Engineer: The target is an SH2 domain-containing protein from Portuninae: MSGEDGMFLIRPSTKSGDPLTLVLNLEKHLYNINIRQRPDSLFALGKEKAQEKAFSSLDELVITYTTEPIKLENGKMAFLKHSPSKTRLQ
The starting nanobody is: QVQLVESGGGLVQAGGSLRLSCAASGSTSSIRVMGWYRQAPGKQRELVAAITRGGSTNYADSVKGRFTISRGNAKNTVYLQMNSLSVEDTAVYYCAAILMTIEGGYGLRVFYSYWGQGTQVTVSS

Predicted starting complex, target first:
Amino acid sequence: MSGEDGMFLIRPSTKSGDPLTLVLNLEKHLYNINIRQRPDSLFALGKEKAQEKAFSSLDELVITYTTEPIKLENGKMAFLKHSPSKTRLQ
Amino acid sequence: QVQLVESGGGLVQAGGSLRLSCAASGSTSSIRVMGWYRQAPGKQRELVAAITRGGSTNYADSVKGRFTISRGNAKNTVYLQMNSLSVEDTAVYYCAAILMTIEGGYGLRVFYSYWGQGTQVTVSS
Repeated sequence: MSGEDGMFLIRPSTKSGDPLTLVLNLEKHLYNINIRQRPDSLFALGKEKAQEKAFSSLDELVITYTTEPIKLENGKMAFLKHSPSKTRLQ
Repeated sequence: QVQLVESGGGLVQAGGSLRLSCAASGSTSSIRVMGWYRQAPGKQRELVAAITRGGSTNYADSVKGRFTISRGNAKNTVYLQMNSLSVEDTAVYYCAAILMTIEGGYGLRVFYSYWGQGTQVTVSS
């Protein structure tokens, strides 16, 4: 998981009620961000907010945050970066 | 492995149209998303349009209403119909395929991509 800013993976969440966690590298730190599944079955990233973006699939969530920033709790902004096929997360 | 072959780029006058094609070959059953990114000189590569296996589409705000992504009958080909082109659409357009694998005994989801070589689209005034 080390390497370039924006490298990420998704793992099962250890918290009750949330199915998944996005693990994101930014400036040599790992951030764990909940992926919630709302009562309407849509996915949302991070803490619940009014008028939050919601997604019908993980694929949609991931592609969206490639071009839109994720605002981290410390105020920093990150973009997801897809690995090339020849470079694997370590 | 996935190989992507793009076609359809070229020079077009403002207000004109182009249709880009991308054919995927190899281990295509693992592809979750296919789409188009573009990169203009001096700018970051940006998403233009994407289509998921389930048929959901996503578009950059700058192309909504003008560009349409679609999938061919064989599901391994995607098209980008670009209408009402302007000079600001000038870029190298890259086809991308995004795969997801589940790795390890813990169910880690890893996303990675294959990219085409890119095709130049130049819009003249």

Analyst: All structures and binding changes here are computed predictions, not measurements.

Engineer: Numbering sequentially along each chain, binder Arg32 in CDR1 forms a salt bridge with target Asp59. How does binding shift with p.Arg32Asn?

Analyst: It is predicted to shift downward, so the starting design remains the current lead. No reliable pose emerges, but short, neutral asparagine presumably cannot replace the charge pairing.

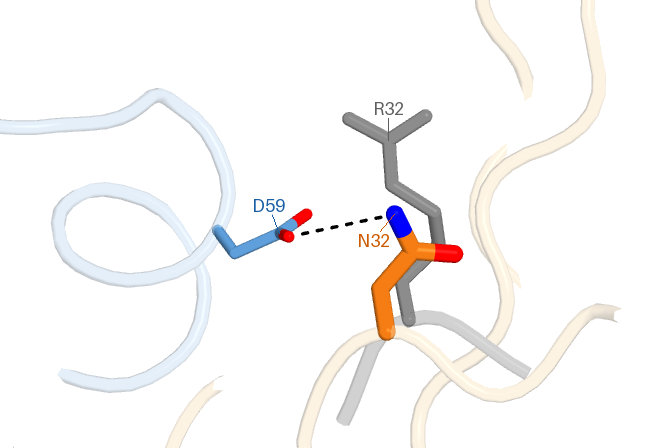
The p.Arg32Asn replacement, with the old side chain gray, the new one orange and target Asp59 blue. These views use one predicted model apiece and draw its polar contacts as dashes; the text follows the consensus of the predictions, so the two can differ.

Engineer: Binder Leu108 in CDR3 rests against target Leu9 and Arg11. Would p.Leu108Ile hurt the grip?

Analyst: No, the predicted grip improves, and this becomes the current lead. Isoleucine keeps only the Leu9 contact. Its beta branching may favor an extended backbone beside that target strand.

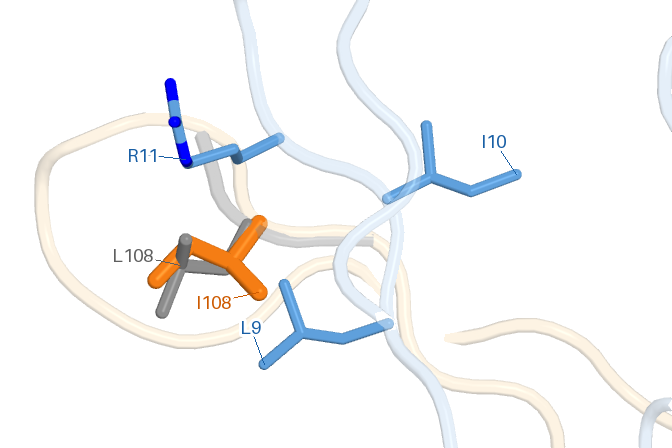
The p.Leu108Ile replacement with target Leu9, Ile10 and Arg11.

Engineer: Binder Phe111 in CDR3 touches target Phe8, Ile10 and Val62, with a backbone hydrogen bond to Ser83. Is p.Phe111Tyr an improvement?

Analyst: Yes, a predicted improvement, and it is kept. Tyrosine gives up Ile10, retains the rest and hydrogen-bonds to target Asp59, while binder Asn58 loses its bond to target Thr64. In this setting, the hydroxyl may suit the acidic edge of a hydrophobic patch.

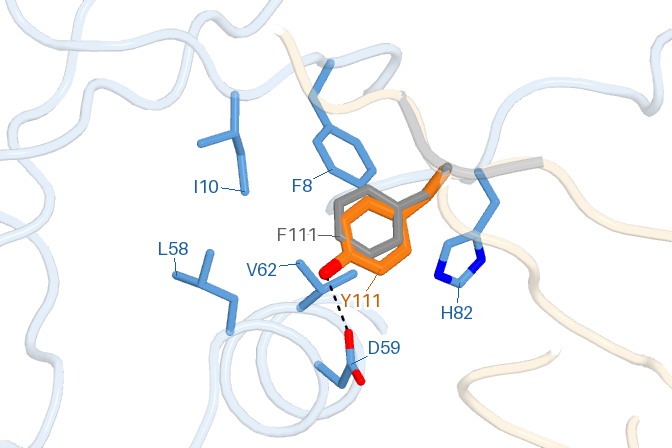
The p.Phe111Tyr replacement with target Phe8, Ile10, Asp59 and Val62.

Engineer: Binder Ser113 in CDR3 pairs backbones with target Ser83 and Ser85, and its hydroxyl bonds to the Ser83 backbone. Would p.Ser113Gly bind any differently?

Analyst: Essentially no differently in the prediction, so serine stays. Glycine preserves both backbone pairings, suggesting that the hydroxyl adds little.

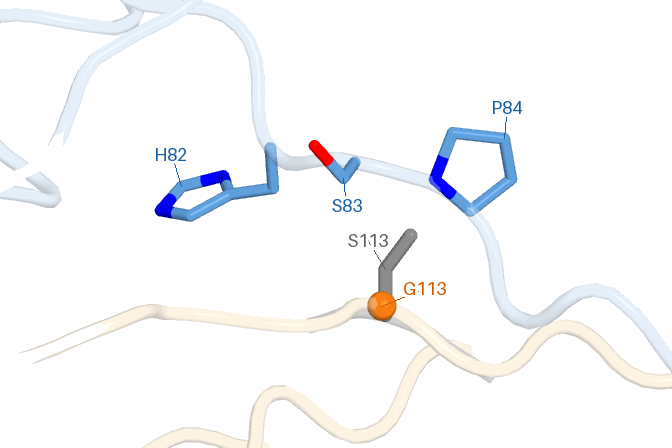
The p.Ser113Gly replacement with target His82, Ser83 and Pro84.

Engineer: Binder Val110 in CDR3 only grazes target Leu9 and Ser83. Is p.Val110Arg a gain, a loss or neutral?

Analyst: A predicted gain, carried forward. Arginine settles against Leu9, probably because its long aliphatic stem reaches a surface that valine hardly can.

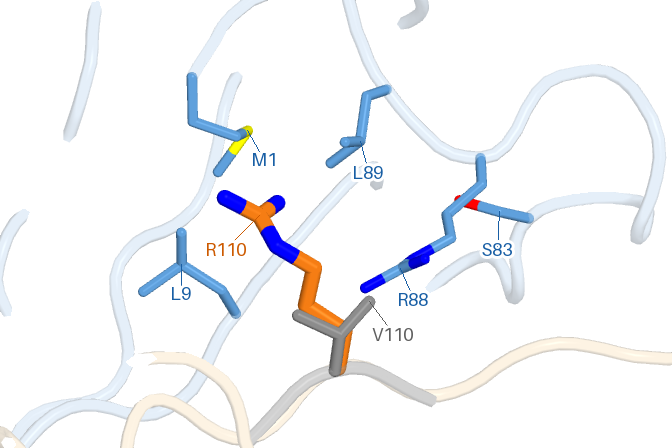
The p.Val110Arg replacement with target Leu9, Ser83 and nearby residues.

Engineer: Binder Tyr111 contacts target Phe8 and Val62 and hydrogen-bonds to Asp59 and Ser83. How does the reversal p.Tyr111Phe alter the interaction?

Analyst: The modelled interaction is diminished, so tyrosine stays. Phenylalanine regains target Ile10 but loses the Asp59 bond, and binder Arg109 comes away from target Leu58. Those losses seem to outweigh the recovered packing here.

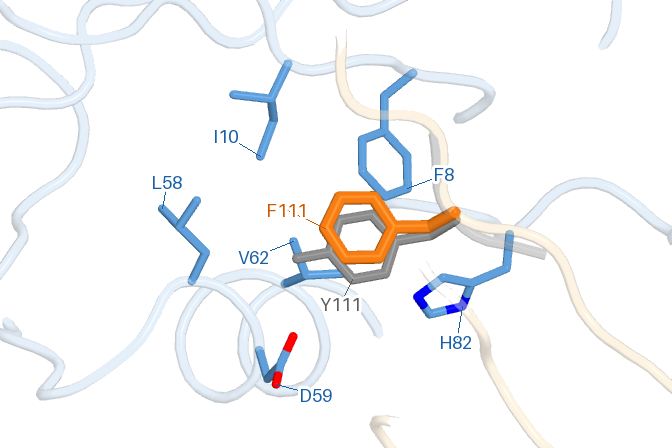
The p.Tyr111Phe replacement with target Phe8, Ile10, Leu58, Asp59 and Val62.

Engineer: Binder Tyr106 in CDR3 just brushes target Pro12. Which way, if any, does binding move with p.Tyr106Ser?

Analyst: Predicted binding moves upward, making this variant the current lead. Serine touches Pro12 just as lightly, so the contacts do not explain the gain.

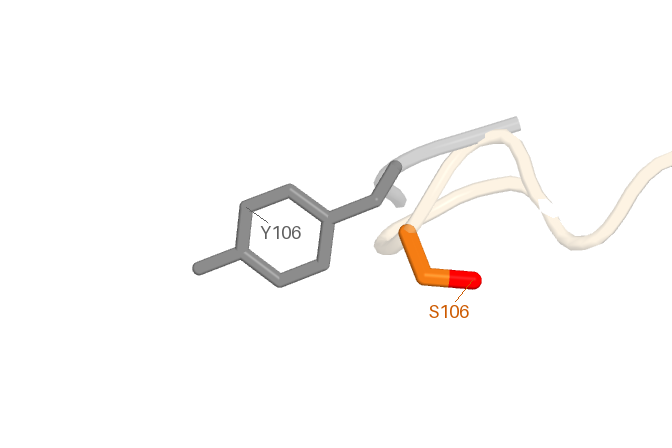
The p.Tyr106Ser replacement, with no target residue close enough to draw.

Engineer: Binder Arg109 in CDR3 pairs backbones with target Ile10 and lies against Ile10 and Leu58. Binder Tyr111 meets target Phe8, Val62 and His82 and bonds to Asp59 and Ser83. Would p.Arg109Val with p.Tyr111Lys weaken the hold?

Analyst: Yes, predicted binding is far weaker, and neither is kept. The variant cannot be placed with confidence. Lysine may fit poorly where a ring covers hydrophobic residues, and valine may be too short for Leu58, but their effects cannot be separated.

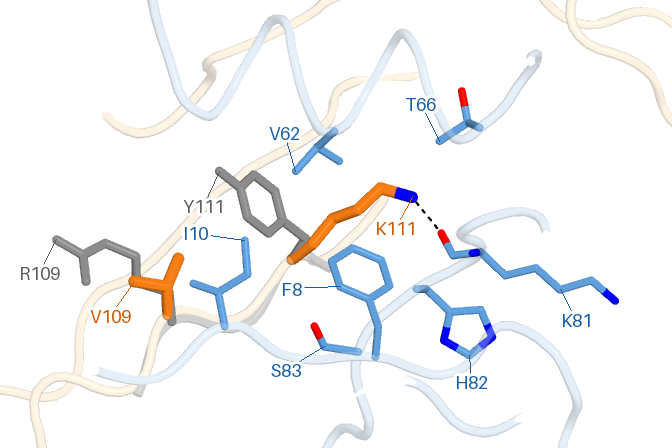
The p.Arg109Val and p.Tyr111Lys replacements with target Phe8, Ile10, Val62 and His82.

Engineer: In CDR3, binder Ile98 leans on target His82, and binder Tyr114 on target Ser85. Does p.Ile98Ser with p.Tyr114Leu improve on the current lead?

Analyst: Yes, it is a computed improvement, and both go forward. Ser98 keeps the His82 contact and adds a hydrogen bond, while Leu114 skims target Ser85, Thr87 and Arg88. Binder Ser113 gains contact with His82, and binder Arg110 loses target Leu9. A polar partner may suit the histidine, though neither replacement can take sole credit.

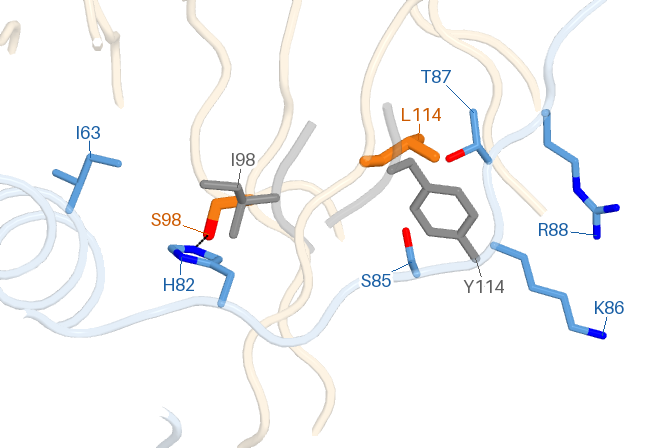
The p.Ile98Ser and p.Tyr114Leu replacements with target His82, Ser85, Thr87 and Arg88.

Engineer: Binder Arg109 still touches target Ile10 and Leu58, with its backbone bond to Ile10. Would p.Arg109Tyr make a difference?

Analyst: Essentially none to predicted binding, so arginine remains. Tyrosine keeps those contacts and adds target Leu20, while binder Tyr111 loses target His82. A ring apparently covers this hydrophobic surface about as well as arginine's stem.

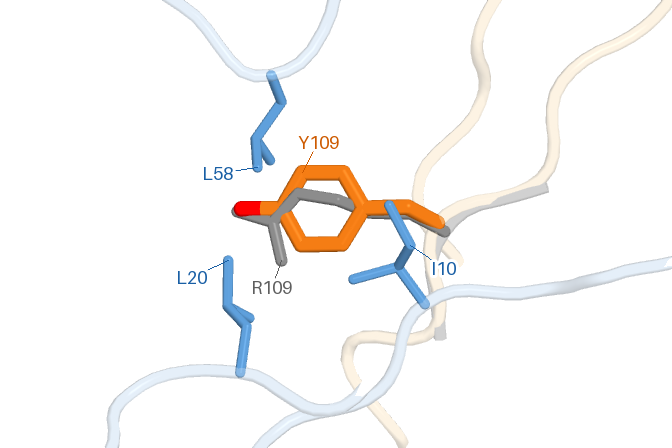
The p.Arg109Tyr replacement with target Ile10, Leu20 and Leu58.

Engineer: Binder Ser56 in CDR2 sits against target Glu60, and binder Leu114 lightly touches target Ser85, Thr87 and Arg88. How would you label p.Ser56Arg with p.Leu114Tyr?

Analyst: A large predicted loss, and both are dropped. There is no dependable pose. Earlier leads accommodate Tyr114, so crowding by arginine is plausible despite its complementary charge, but this variant does not isolate it.

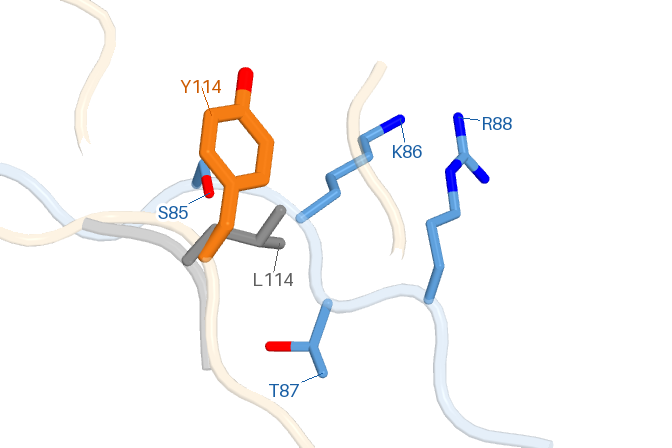
The p.Leu114Tyr replacement, laid onto the earlier pose, with target Ser85, Lys86, Thr87 and Arg88.

Engineer: Binder Val33 in CDR1 nestles against Ile63 on the target helix. What does p.Val33Lys do to the interaction?

Analyst: It greatly diminishes the modelled interaction, so valine stays. Lysine finds no stable partner and the pose shifts, separating binder Leu47, Thr52 and Ser98 from their packing against target Thr67, Glu60 and His82, respectively. A long, charged side chain probably fits this hydrophobic spot badly.

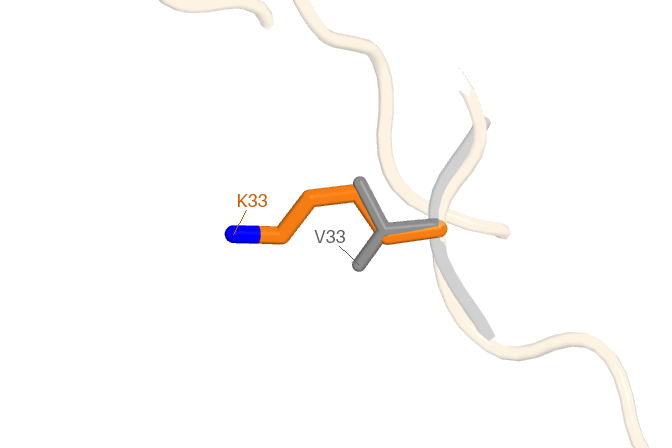
The p.Val33Lys replacement, with the old binder laid onto the new pose and no target residue close enough to draw.

Engineer: Binder Tyr112 in CDR3 lies along target Ser83 and Ser85, while binder Ser113 pairs with their backbones and touches His82. How does binding respond to p.Tyr112Arg with p.Ser113Gly?

Analyst: It falls steeply in the prediction, and the current lead stands. In a different pose, Arg112 grazes target Ser56 and Glu60, and the Gly113 backbone bonds to Glu60. Glycine alone is neutral in an earlier lead, which casts suspicion on losing the ring, though the two may act together.

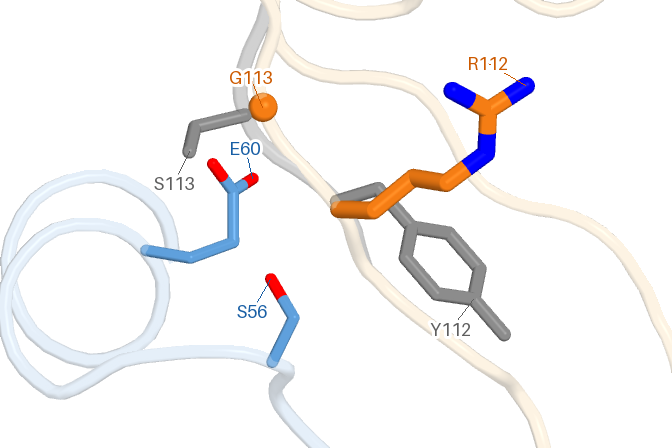
The p.Tyr112Arg and p.Ser113Gly replacements with target Ser56 and Glu60, the old binder laid onto the new pose.

Engineer: Returning to binder Val33 against target Ile63, would p.Val33Leu hurt the grip?

Analyst: Yes, the expected grip is far weaker, so valine is retained. Leucine still meets Ile63, while target Glu60 gains a hydrogen bond from binder Ser56 and loses binder Thr52. These small changes hardly explain the size of the loss, but valine's compact shape may matter.

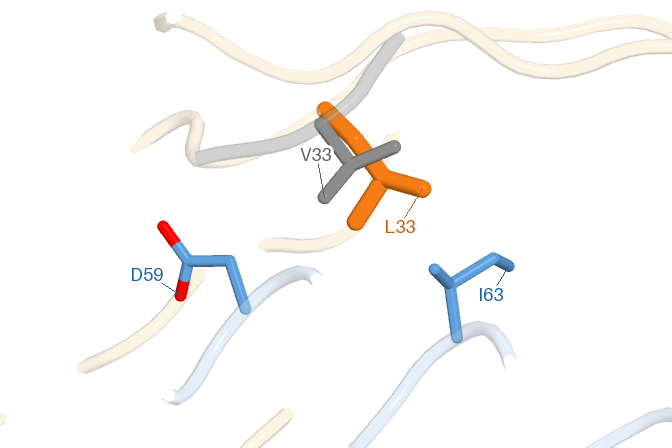
The p.Val33Leu replacement with target Asp59 and Ile63.

Engineer: Binder Tyr111 touches target Phe8, Val62 and His82 and bonds to Asp59 and Ser83. Is p.Tyr111Phe an improvement on this lead?

Analyst: No, it is predicted to be roughly equal, and tyrosine stays. Phenylalanine again trades Asp59 for Ile10, and binder Thr52 loses target Glu60. Given the earlier loss, the hydroxyl's value seems to depend on the surrounding sequence.

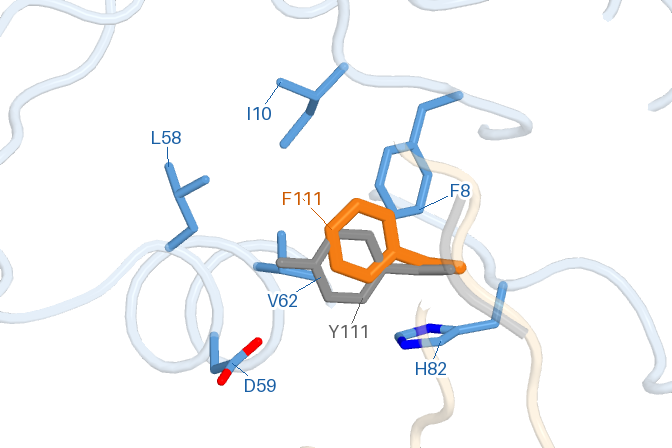
The p.Tyr111Phe replacement with target Phe8, Ile10, Asp59, Val62 and His82.

Engineer: Binder Arg109 covers target Ile10 and Leu58 and bonds to the Ile10 backbone. How does p.Arg109Glu alter the interaction?

Analyst: The computed interaction is sharply diminished, so arginine stays. No trustworthy pose results. Since tyrosine is tolerated, positive charge seems dispensable, and a shorter, acidic side chain probably suits this hydrophobic surface poorly.

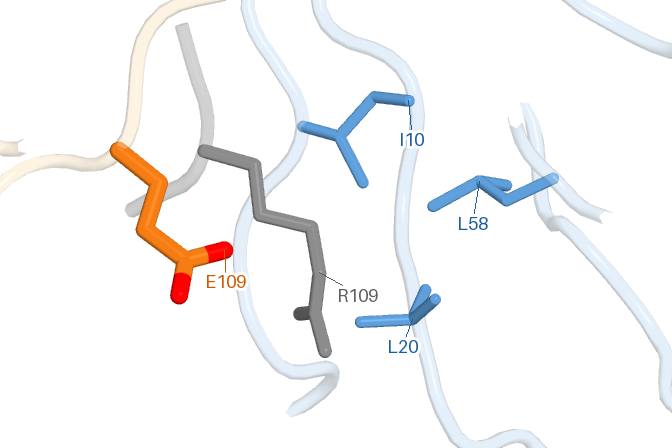
The p.Arg109Glu replacement, laid onto the earlier pose, with target Ile10, Leu20 and Leu58.

Engineer: Which design ranks best overall?

Analyst: The one carrying p.Ile98Ser, p.Tyr106Ser, p.Leu108Ile, p.Val110Arg, p.Phe111Tyr and p.Tyr114Leu. It has a confidently modelled interface and is predicted to bind far better than the start.
Its sequence is: QVQLVESGGGLVQAGGSLRLSCAASGSTSSIRVMGWYRQAPGKQRELVAAITRGGSTNYADSVKGRFTISRGNAKNTVYLQMNSLSVEDTAVYYCAASLMTIEGGSGIRRYYSLWGQGTQVTVSS

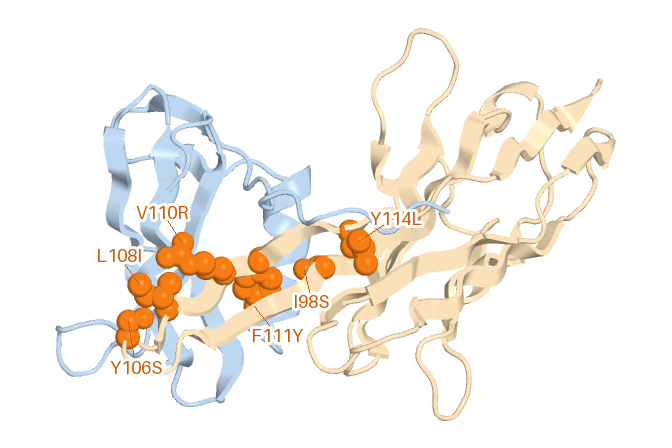
The final complex, with the target pale blue, the binder pale orange and side chains that differ from the start as orange spheres.

Engineer: What does this target want from a binder?

Analyst: The predictions favor a CDR3 whose backbone pairs with target Ile10, Ser83 and Ser85 through binder positions 109, 111 and 113. Along it they favor isoleucine at 108, a long stem or ring at 109, an aromatic at 111, where tyrosine matches or beats phenylalanine, and probably tyrosine at 112. Binder Ser106 and Arg110 help without clear final contacts, and Ser98 and Leu114 help as a pair. Facing the target helix, the preference is for arginine at 32 beside Asp59 and compact valine at 33 against Ile63.

They argue against asparagine at binder position 32, leucine or lysine at 33, and glutamate at 109. They also disfavor Val109 with Lys111, Arg56 with Tyr114, and Arg112 with Gly113, each judged as a pair.